The target is Plasmid stabilization protein, from Bacteria.

Target sequence: MMILFWNEEALREADAAAAFYQNKQSGLGKRFLENLEDAASRIARSPYLYRKIEDNMRKCKLPHFPYAVIYRIRHESIEIIAVIHLRQSPGYWKFRI

Starting antibody Fv, with VH and VL each numbered sequentially: VH: QVQLVQSGAEVKKPGASVKVSCKASGYLIRFSVIHWVRQAPGQGLEWMGWIQPLDGKANYAQKVQGRVTMTADTSTSTAYMDLRSLRSDDTAVYYCARQTSRRAKLVWGQGTTVTVSS VL: DIVMTQTPLSLSVTPGQPASISCKSSQSLVDSYGDTLLYWYLQKPGQPPQLLIYEVSNRFSGVPDRFSGSGSGTDFTLKISRVEAEDVGIYYCMQALNHTLTFGQGTKVEIK

Co-folded model of the target and the binder:
Amino acid sequence: MMILFWNEEALREADAAAAFYQNKQSGLGKRFLENLEDAASRIARSPYLYRKIEDNMRKCKLPHFPYAVIYRIRHESIEIIAVIHLRQSPGYWKFRI
Amino acid sequence: QVQLVQSGAEVKKPGASVKVSCKASGYLIRFSVIHWVRQAPGQGLEWMGWIQPLDGKANYAQKVQGRVTMTADTSTSTAYMDLRSLRSDDTAVYYCARQTSRRAKLVWGQGTTVTVSS
Amino acid sequence: DIVMTQTPLSLSVTPGQPASISCKSSQSLVDSYGDTLLYWYLQKPGQPPQLLIYEVSNRFSGVPDRFSGSGSGTDFTLKISRVEAEDVGIYYCMQALNHTLTFGQGTKVEIK
């Protein structure tokens, strides 16, 4: 029963990805965001289920897009740190903590 | 940017219920926590609780526990606050406020006046 | 429950003079990340609250630099270096620790 908070840059990454897919095909931006919502819901339900990638950091892949959610679990909440394309350089989001 | 537009003013009798809506312009309500805050005439701001639209979880202030239900409909980007068993001291302006990050830089709706009179 | 206490509750200021508002919390507002979740709002008549200062001392976008916040732990201060006519309204401190919001009683600022 943990609350989710989003790093502001993670929200910008989500918006940018949705805009990119919407530009490729009408409705695809919405599908991206639905996949992101599904990933966020799965994290909220089972925050310890997904793969650890570093101390305090975990990664949950989107089912139908080459993106993942980077998050950490703190005390009473979950912080979404990044929404990353799987081909991006790892670790750039570490400056957000 | 995201704006919160609330439903119009309501006049109710004691014992009735009121349901105030808060519509976000845009996508982000499902990635938000929506707070409800009220302000009685000439009084300060009083927090009522929050709803997390993503999973429907809510947390209520003790003073309104048992009389309030907060819900959300992500398909319409709308949060709701339903206050039951109204009393005259529930007369207030009711605000919704959106929080996306733990830093709590809130975005506020315009307010909804609810008047409870016998 | 966290109690937020503001002083003074009313302040009458000559234009161009400084003003200072105190806010005290019943417990520390430092979260598990080491951030202090204390905020200042201005509410003008008939309007929702406007954010001035977030996390003790950070001015929100568009807020004039005559507004400054300070403090730590449980004791916080909002300062207005030169009060202007547009600064009239009710000032609230707010805490956001543990995903709840609690407000001070408000400080009404008026021009003499």
């Amino acid at each position: 029963m943990m609350i989710l908070f989003w790093n502001e840059e993670a929200l910008r990454e989500a918006d940018a990805a949705a805009a990119f897919y919407q530009n490729k095909q009408s409705g695809l931006g919405k599908r991206f965001l639905e996949n992101l919502e599904d990933a966020a819901s799965r994290i909220a339900r089972s925050p310890y289920l997904y793969r650890k990638i570093e101390d305090n950091m975990r990664k949950c892949k989107l089912p139908h897009f080459p993106y993942a959610v980077i998050y950490r679990i703190r005390h009473e909440s979950i912080e979404i740190i990044a929404v990353i394309h799987l081909r991006q350089s790892p670790g750039y989001w570490k400056f957000r903590i | 940017q995201v704006q919160l537009v609330q439903s119009g003013a309501e006049v109710k009798k004691p014992g009735a219920s009121v349901k105030v809506s808060c519509k976000a312009s845009g996508y982000l309500i499902r990635f938000s926590v929506i707070h409800w805050v009220r302000q009685a005439p000439g009084q300060g701001l009083e927090w009522m609780g929050w709803i997390q639209p993503l999973d429907g979880k809510a947390n209520y202030a003790q003073k309104v526990q048992g009389r309030v239900t907060m819900t959300a409909d992500t398909s319409t980007s709308t949060a709701y606050m339903d206050l039951r068993s109204l009393r005259s001291d529930d007369t207030a302006v009711y605000y919704c406020a959106r929080q996306t990050s733990r830093r709590a830089k809130l975005v506020w709706g315009q307010g909804t006046t609810v008047t409870v009179s016998s | 429950d966290i109690v937020m206490t503001q002083t003074p509750l009313s302040l009458s200021v000559t234009p161009g003079q400084p003003a200072s508002i105190s806010c005290k919390s019943s417990q520390s507002l430092v979260d598990s990340y080491g951030d202090t979740l204390l905020y200042w709002y201005l509410q003008k008549p008939g309007q929702p609250p406007q954010l001035l200062i977030y996390e003790v001392s950070n001015r929100f976008s568009g807020v004039p630099d005559r507004f400054s916040g300070s403090g730590s732990g449980t004791d916080f201060t909002l300062k207005i270096s030169r009060v202007e006519a547009e600064d009239v309204g009710i000032y609230y401190c707010m805490q956001a620790l543990n995903h709840t919001l609690t407000f001070g009683q408000g400080t009404k600022v008026e021009i003499k």

Nothing here is measured in a lab: every structure and outcome is a computed prediction.

## Trial 1: VH 52 and 57

When VH Gln52 to Ala and VH Lys57 to Tyr are introduced into the starting design, predicted binding declines. In CDR-H2, Gln52 hydrogen-bonds to the backbone of target Met2 and Leu4 and touches Ile3, while VH Lys57 rests against target Met1. Neither replacement holds a contact, although VH Asp55 picks up Met1. Alanine cannot supply those hydrogen bonds, which probably contributes to the decline. The starting design stays.

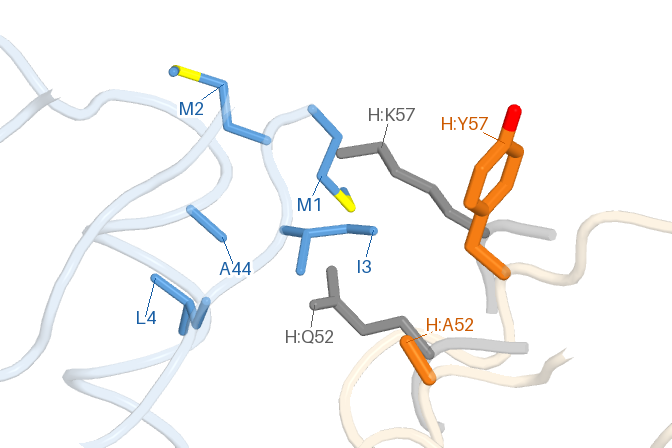
VH Gln52 to Ala and Lys57 to Tyr (old side chains gray, new orange), with target Met1 through Leu4 in blue. Throughout, dashed lines are the polar contacts of just the one model drawn; some don't hold up in repeat predictions, and the text doesn't count them.

## Trial 2: VH 100 and VL 99

After VH Thr100 to Met and VL His99 to Tyr, predicted affinity is lower. In CDR-H3, methionine keeps threonine's backbone hydrogen bond with target Trp6 and its contact with Leu11. In CDR-L3, tyrosine retains target Ile3 and Phe5 and adds a hydrogen bond to Ser77. VL Tyr33 gains target Glu79, while VL Ser32 loses target His75. These contacts do not clearly explain the decline, and both mutations are dropped.

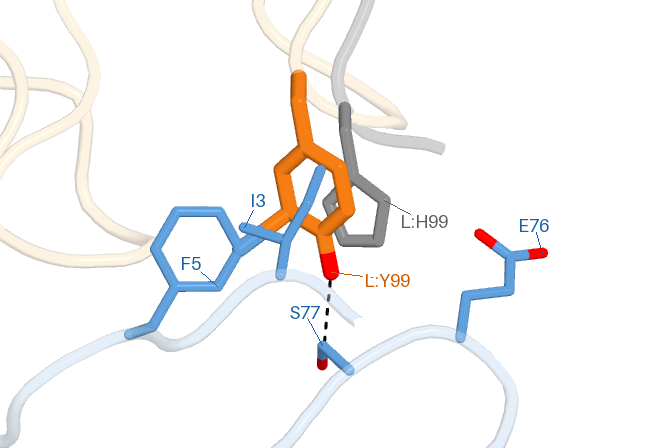
VL His99 to Tyr beside target Ile3, Phe5 and Ser77.

## Trial 3: VH 27 and 54

Once VH Tyr27 to Leu and VH Leu54 to Asp are in place, the binder is predicted to bind far more loosely. Originally, the CDR-H1 tyrosine touches target Leu33, and the CDR-H2 leucine lies against target Leu4, Ala40 and Ser41. The variant cannot be placed reliably, so its contacts are unknown. A carboxylate may be costly on this largely nonpolar patch near target Glu37. Neither mutation is kept.

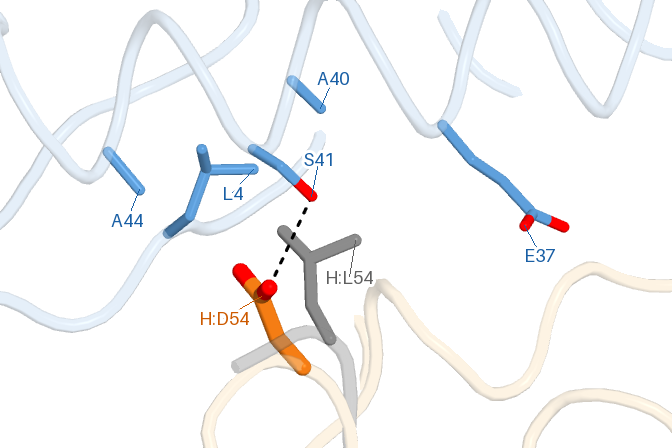
VH Leu54 to Asp with target Leu4, Glu37, Ala40 and Ser41.

## Trial 4: VH 33, 54 and 101

When VH Val33 to Trp, Leu54 to Trp and Ser101 to Val are introduced, predicted binding falls sharply. Beforehand, VH Val33 touches target Ile3, VH Leu54 meets the target helix, and VH Ser101 grazes target Phe5, Trp6 and Glu8. No dependable arrangement emerges for the variant. Two bulky indoles may overfill the interface, and the starting design stands.

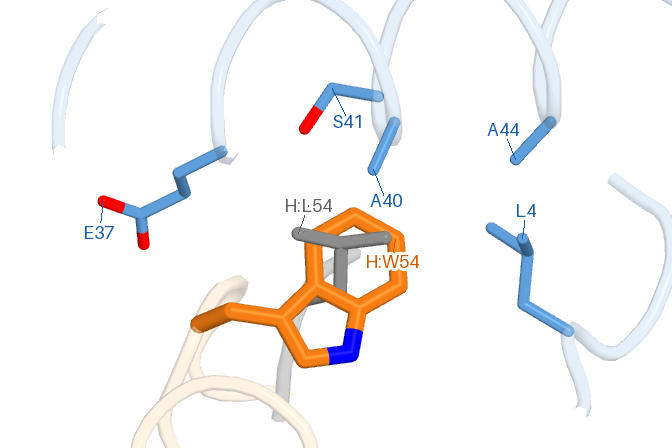
VH Leu54 to Trp with target Leu4, Ala40 and Ser41.

## Trial 5: VH 52 and 100

After VH Gln52 to Asp and VH Thr100 to Met, computed affinity is much lower. The modelled complex is too uncertain to show new contacts. Aspartate is shorter than glutamine and lacks its amide donor, so it probably cannot reproduce the bonds to the backbone of target Met2 and Leu4. The methionine may also contribute, and both are discarded.

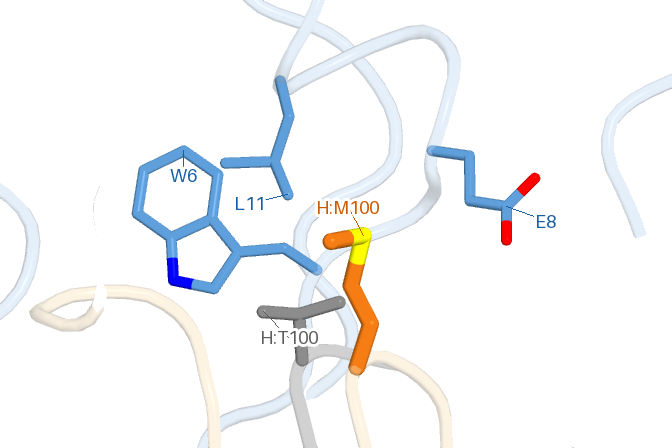
VH Thr100 to Met near target Trp6, Glu8 and Leu11.

## Trial 6: VH 100 and VL 33

Once VH Thr100 to Val and VL Tyr33 to Glu are made, the binder is predicted to bind more tightly. Valine preserves the backbone bond to target Trp6 and offers Leu11 a nonpolar partner of threonine's size. In CDR-L1, tyrosine only leans on target Arg74, whereas glutamate forms salt bridges with Arg72 and Arg74. This charge pairing plausibly helps, even though VH Arg102 now sits near the like-charged target Arg74. The variant becomes the best design so far.

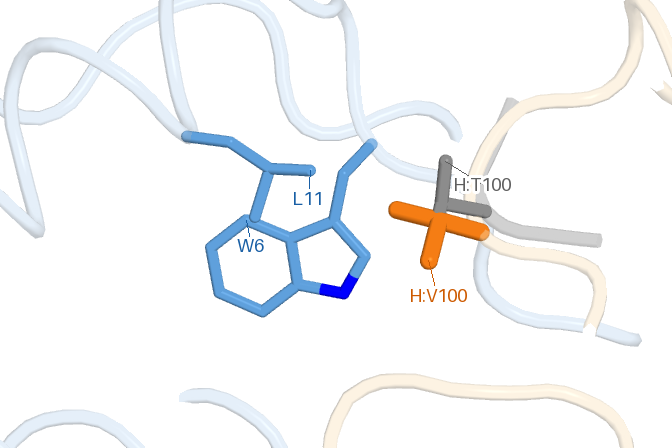
VH Thr100 to Val beside target Trp6 and Leu11.

## Trial 7: VH 54 and 57

When VH Leu54 to Gln and VH Lys57 to Val enter the best design so far, predicted binding declines. Leucine here touches target Glu37, Ala40 and Ser41. Glutamine keeps Ser41 and hydrogen-bonds to the Ala40 backbone but loses Glu37, while valine gives up lysine's contact with target Met1. The new bond apparently cannot repay the lost packing, and neither mutation stays.

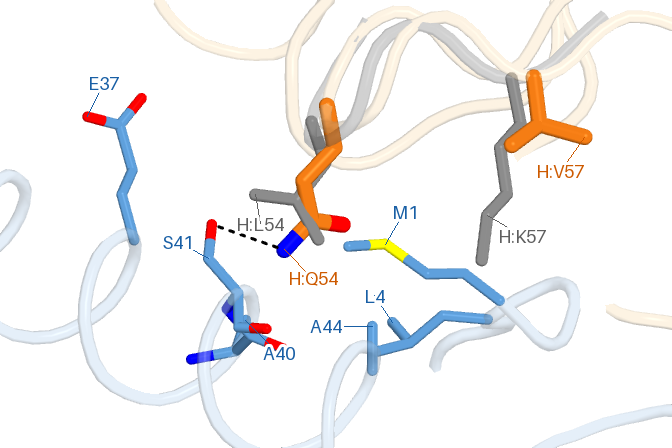
VH Leu54 to Gln and Lys57 to Val with target Met1, Glu37, Ala40 and Ser41.

## Trial 8: VH 30, VH 101 and VL 99

After VH Arg30 to Tyr, VH Ser101 to Tyr and VL His99 to Phe, predicted affinity is far lower. In CDR-H1, Tyr30 still touches target Glu37 but cannot form arginine's salt bridge. VH Tyr101 settles against target Glu8, and VL Phe99 adds target Glu76 and Ser77 to Ile3 and Phe5. VL Glu33 also loses its bridge to target Arg72. Lost charge pairs may outweigh the extra packing, and the set is dropped.

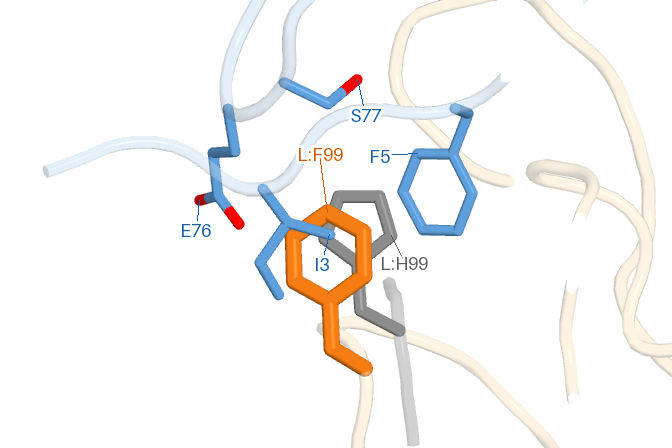
VL His99 to Phe among target Ile3, Phe5, Glu76 and Ser77.

## Trial 9: VH 28, VH 101 and VL 37

Once VH Leu28 to Asn, VH Ser101 to Gly and VL Leu37 to Tyr are in place, modelled binding is tighter. Neither residue at VH 28 holds a contact, and glycine only brushes target Phe5 and Trp6. The CDR-L1 tyrosine, unlike leucine, reaches target His75.

VL Asp31 also meets that histidine, VL Asp35 forms a salt bridge with target Arg74, and VH Arg102 gains packing against target Glu79. Together these may outweigh VH Tyr27 losing target Leu33. All three mutations carry forward.

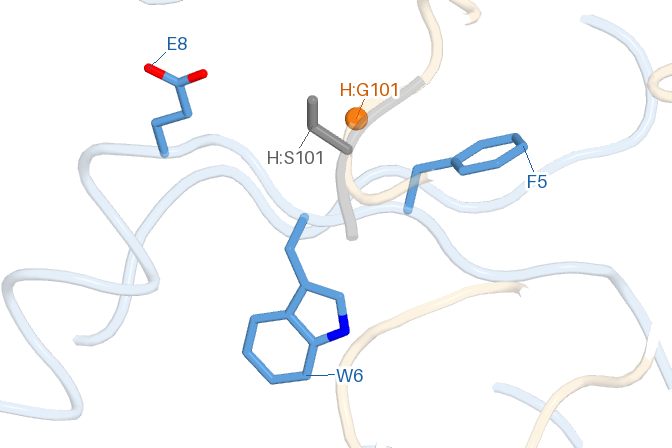
VH Ser101 to Gly near target Phe5, Trp6 and Glu8.

## Trial 10: VL 37 and 99

When VL Tyr37 to Phe and VL His99 to Leu are introduced, predicted binding weakens. Phenylalanine, lacking the hydroxyl, loses target His75. Leucine keeps target Ile3 and Phe5 but forfeits histidine's current contact with Ser77 and hydrogen bond to the His75 backbone. VH Val33, Gln99 and Arg102 also lose packing. Polar groups seem useful beside this target loop, and the trial 9 design stays.

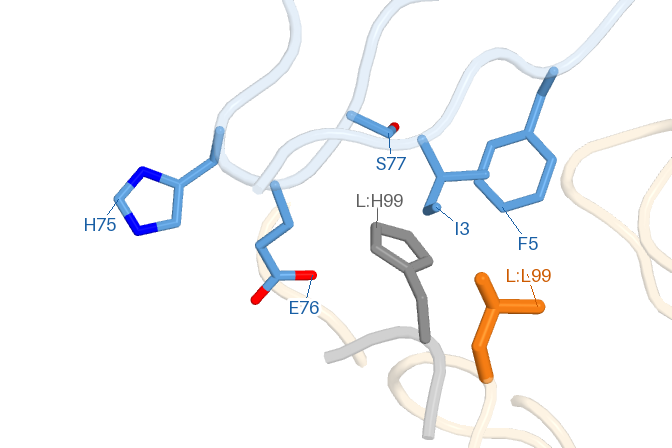
VL His99 to Leu with target Ile3, Phe5, His75 and Ser77.

## Trial 11: VH 100 and 102

After VH Val100 to Ile and VH Arg102 to Phe, computed affinity is lower. Isoleucine touches target Glu8 instead of Trp6 and Leu11, and the backbone bond to Trp6 passes to VH Gly101, suggesting that CDR-H3 shifts. Phenylalanine retains target Phe5, Arg74 and Glu79 and removes a like-charge pairing, but sacrifices the Glu79 salt bridge. VL Glu33 also loses its bridge to target Arg74. Neither mutation is kept.

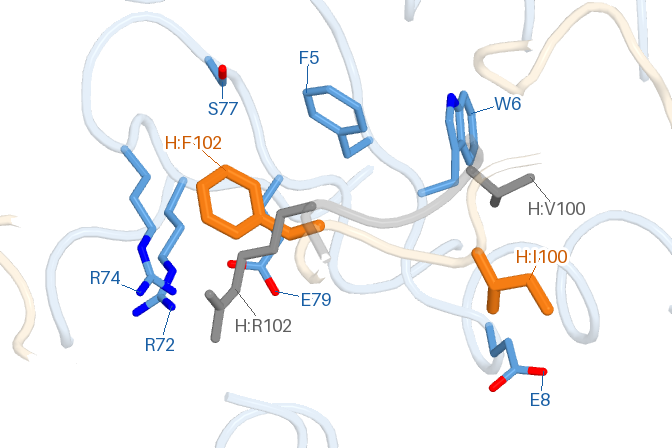
VH Val100 to Ile and Arg102 to Phe with target Phe5, Trp6, Glu8, Arg74 and Glu79.

## Trial 12: VH 30 and 57

Once VH Arg30 to Lys and VH Lys57 to Asn are made, the binder is expected to hold the target more tightly. Lysine preserves the salt bridge with target Glu37, which now also accepts a hydrogen bond from VH Asn28. VH Asn57 still touches target Met1 and adds a bond to its backbone, while VH Leu54 regains target Ser41. The added hydrogen bonds plausibly help, and this becomes the best design so far.

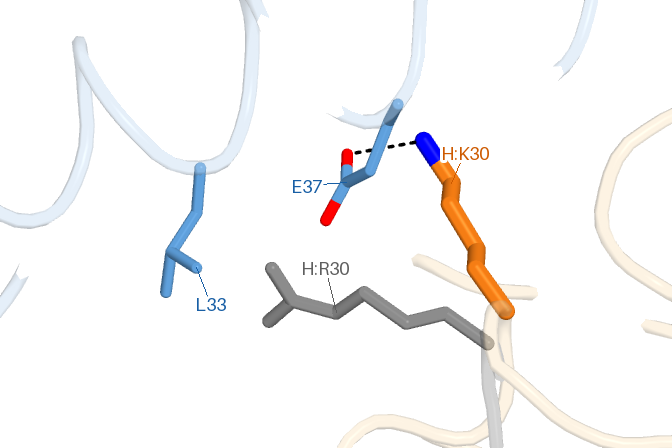
VH Arg30 to Lys beside target Leu33 and Glu37.

## Trial 13: VH 103 and VL 96

When VH Arg103 to Ser and VL Ala96 to Ser are introduced, predicted binding holds about steady. Neither CDR3 position engages the target before or after. VH Lys105 gains a salt bridge with target Glu8 while VL Tyr37 loses target His75, changes that may offset each other. The mutations are not retained.

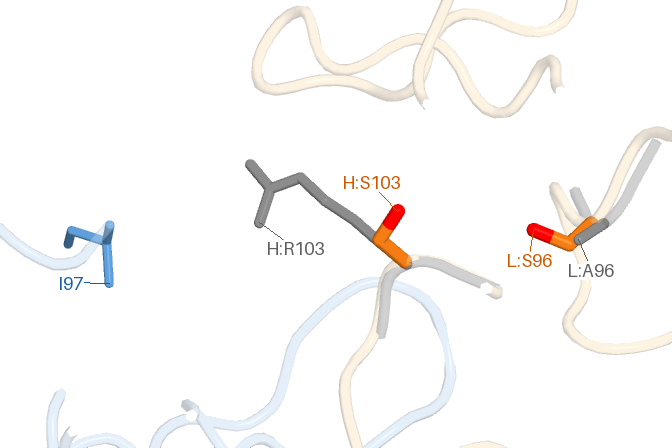
VH Arg103 to Ser and VL Ala96 to Ser, with target Ile97.

## Trial 14: VH 32, 55 and 58

After VH Ser32 to Gly, Asp55 to Asn and Ala58 to Thr, predicted affinity is about the same. Glycine newly skims target Leu4 and Trp6, asparagine touches target Met1 as aspartate does, and VH 58 stays out of contact. Some packing against target Glu37 and His75 disappears without evident cost. The best design so far is unchanged.

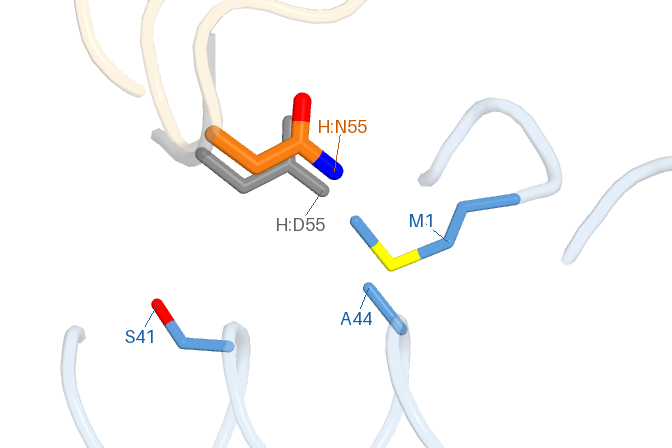
VH Asp55 to Asn near target Met1, Ser41 and Ala44.

## Trial 15: VH 34 and 55

Once VH Ile34 to Met and VH Asp55 to Asn are in place, the binder is predicted to bind much as before. Neither residue at VH 34 engages the target, and VH Gln52 loses its bond to target Met2. Asparagine again keeps target Met1, suggesting that this CDR-H2 contact needs no charge. Neither mutation carries forward.

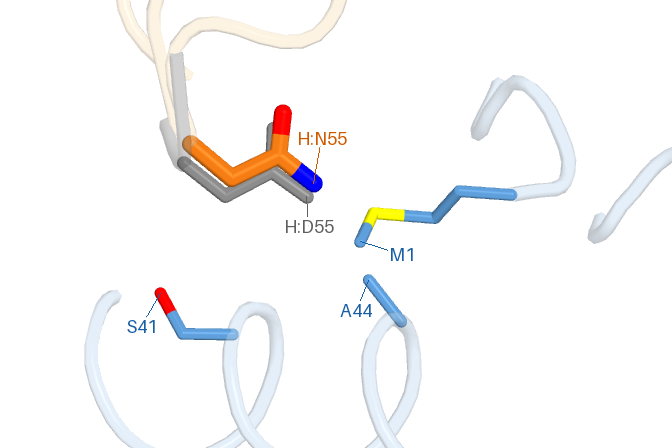
VH Asp55 to Asn with target Met1, Ser41 and Ala44.

## The resulting design

The overall best comes from trial 12 and is predicted to bind far better than the start. It carries VH Asn28, Lys30, Asn57, Val100 and Gly101, with VL Glu33 and Tyr37.

Final sequence: VH: QVQLVQSGAEVKKPGASVKVSCKASGYNIKFSVIHWVRQAPGQGLEWMGWIQPLDGNANYAQKVQGRVTMTADTSTSTAYMDLRSLRSDDTAVYYCARQVGRRAKLVWGQGTTVTVSS VL: DIVMTQTPLSLSVTPGQPASISCKSSQSLVDSEGDTYLYWYLQKPGQPPQLLIYEVSNRFSGVPDRFSGSGSGTDFTLKISRVEAEDVGIYYCMQALNHTLTFGQGTKVEIK

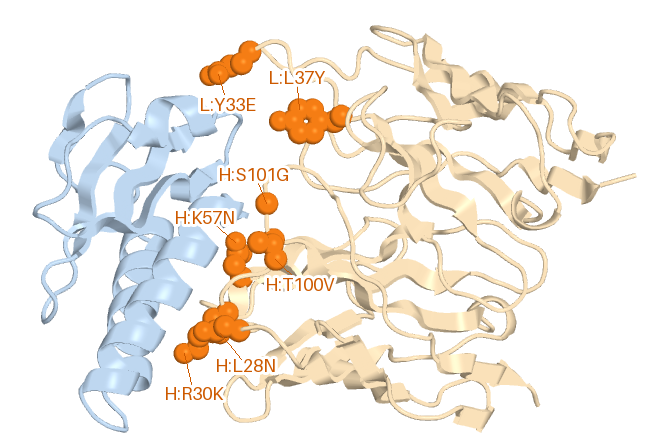
The final complex, with the target pale blue, the binder pale orange and side chains that differ from the start as orange spheres.

## What this target wants

Every trial combines mutations, so preferences at single positions are inferences. Along the target's N-terminal segment, the predictions favor amides at VH 52 and 57 for backbone hydrogen bonds, nonpolar packing from VH Phe31, Val33 and Trp50, and compact VH Val100 and Gly101 beside target Trp6. Against the target helix, they favor a positive charge at VH 30 for target Glu37, supported by VH Asn28 and Leu54.

Around target Arg72 and Arg74, they favor acidic residues at VL 31, 33 and 35. VH Arg102 pairs with target Glu79, and the polar rings of VL Tyr37 and His99 meet target His75.

The predictions disfavor variants that remove these salt bridges, shorten VH Gln52, enlarge VH 100 or 101, replace VL His99, or put a polar or very bulky side chain at VH 54.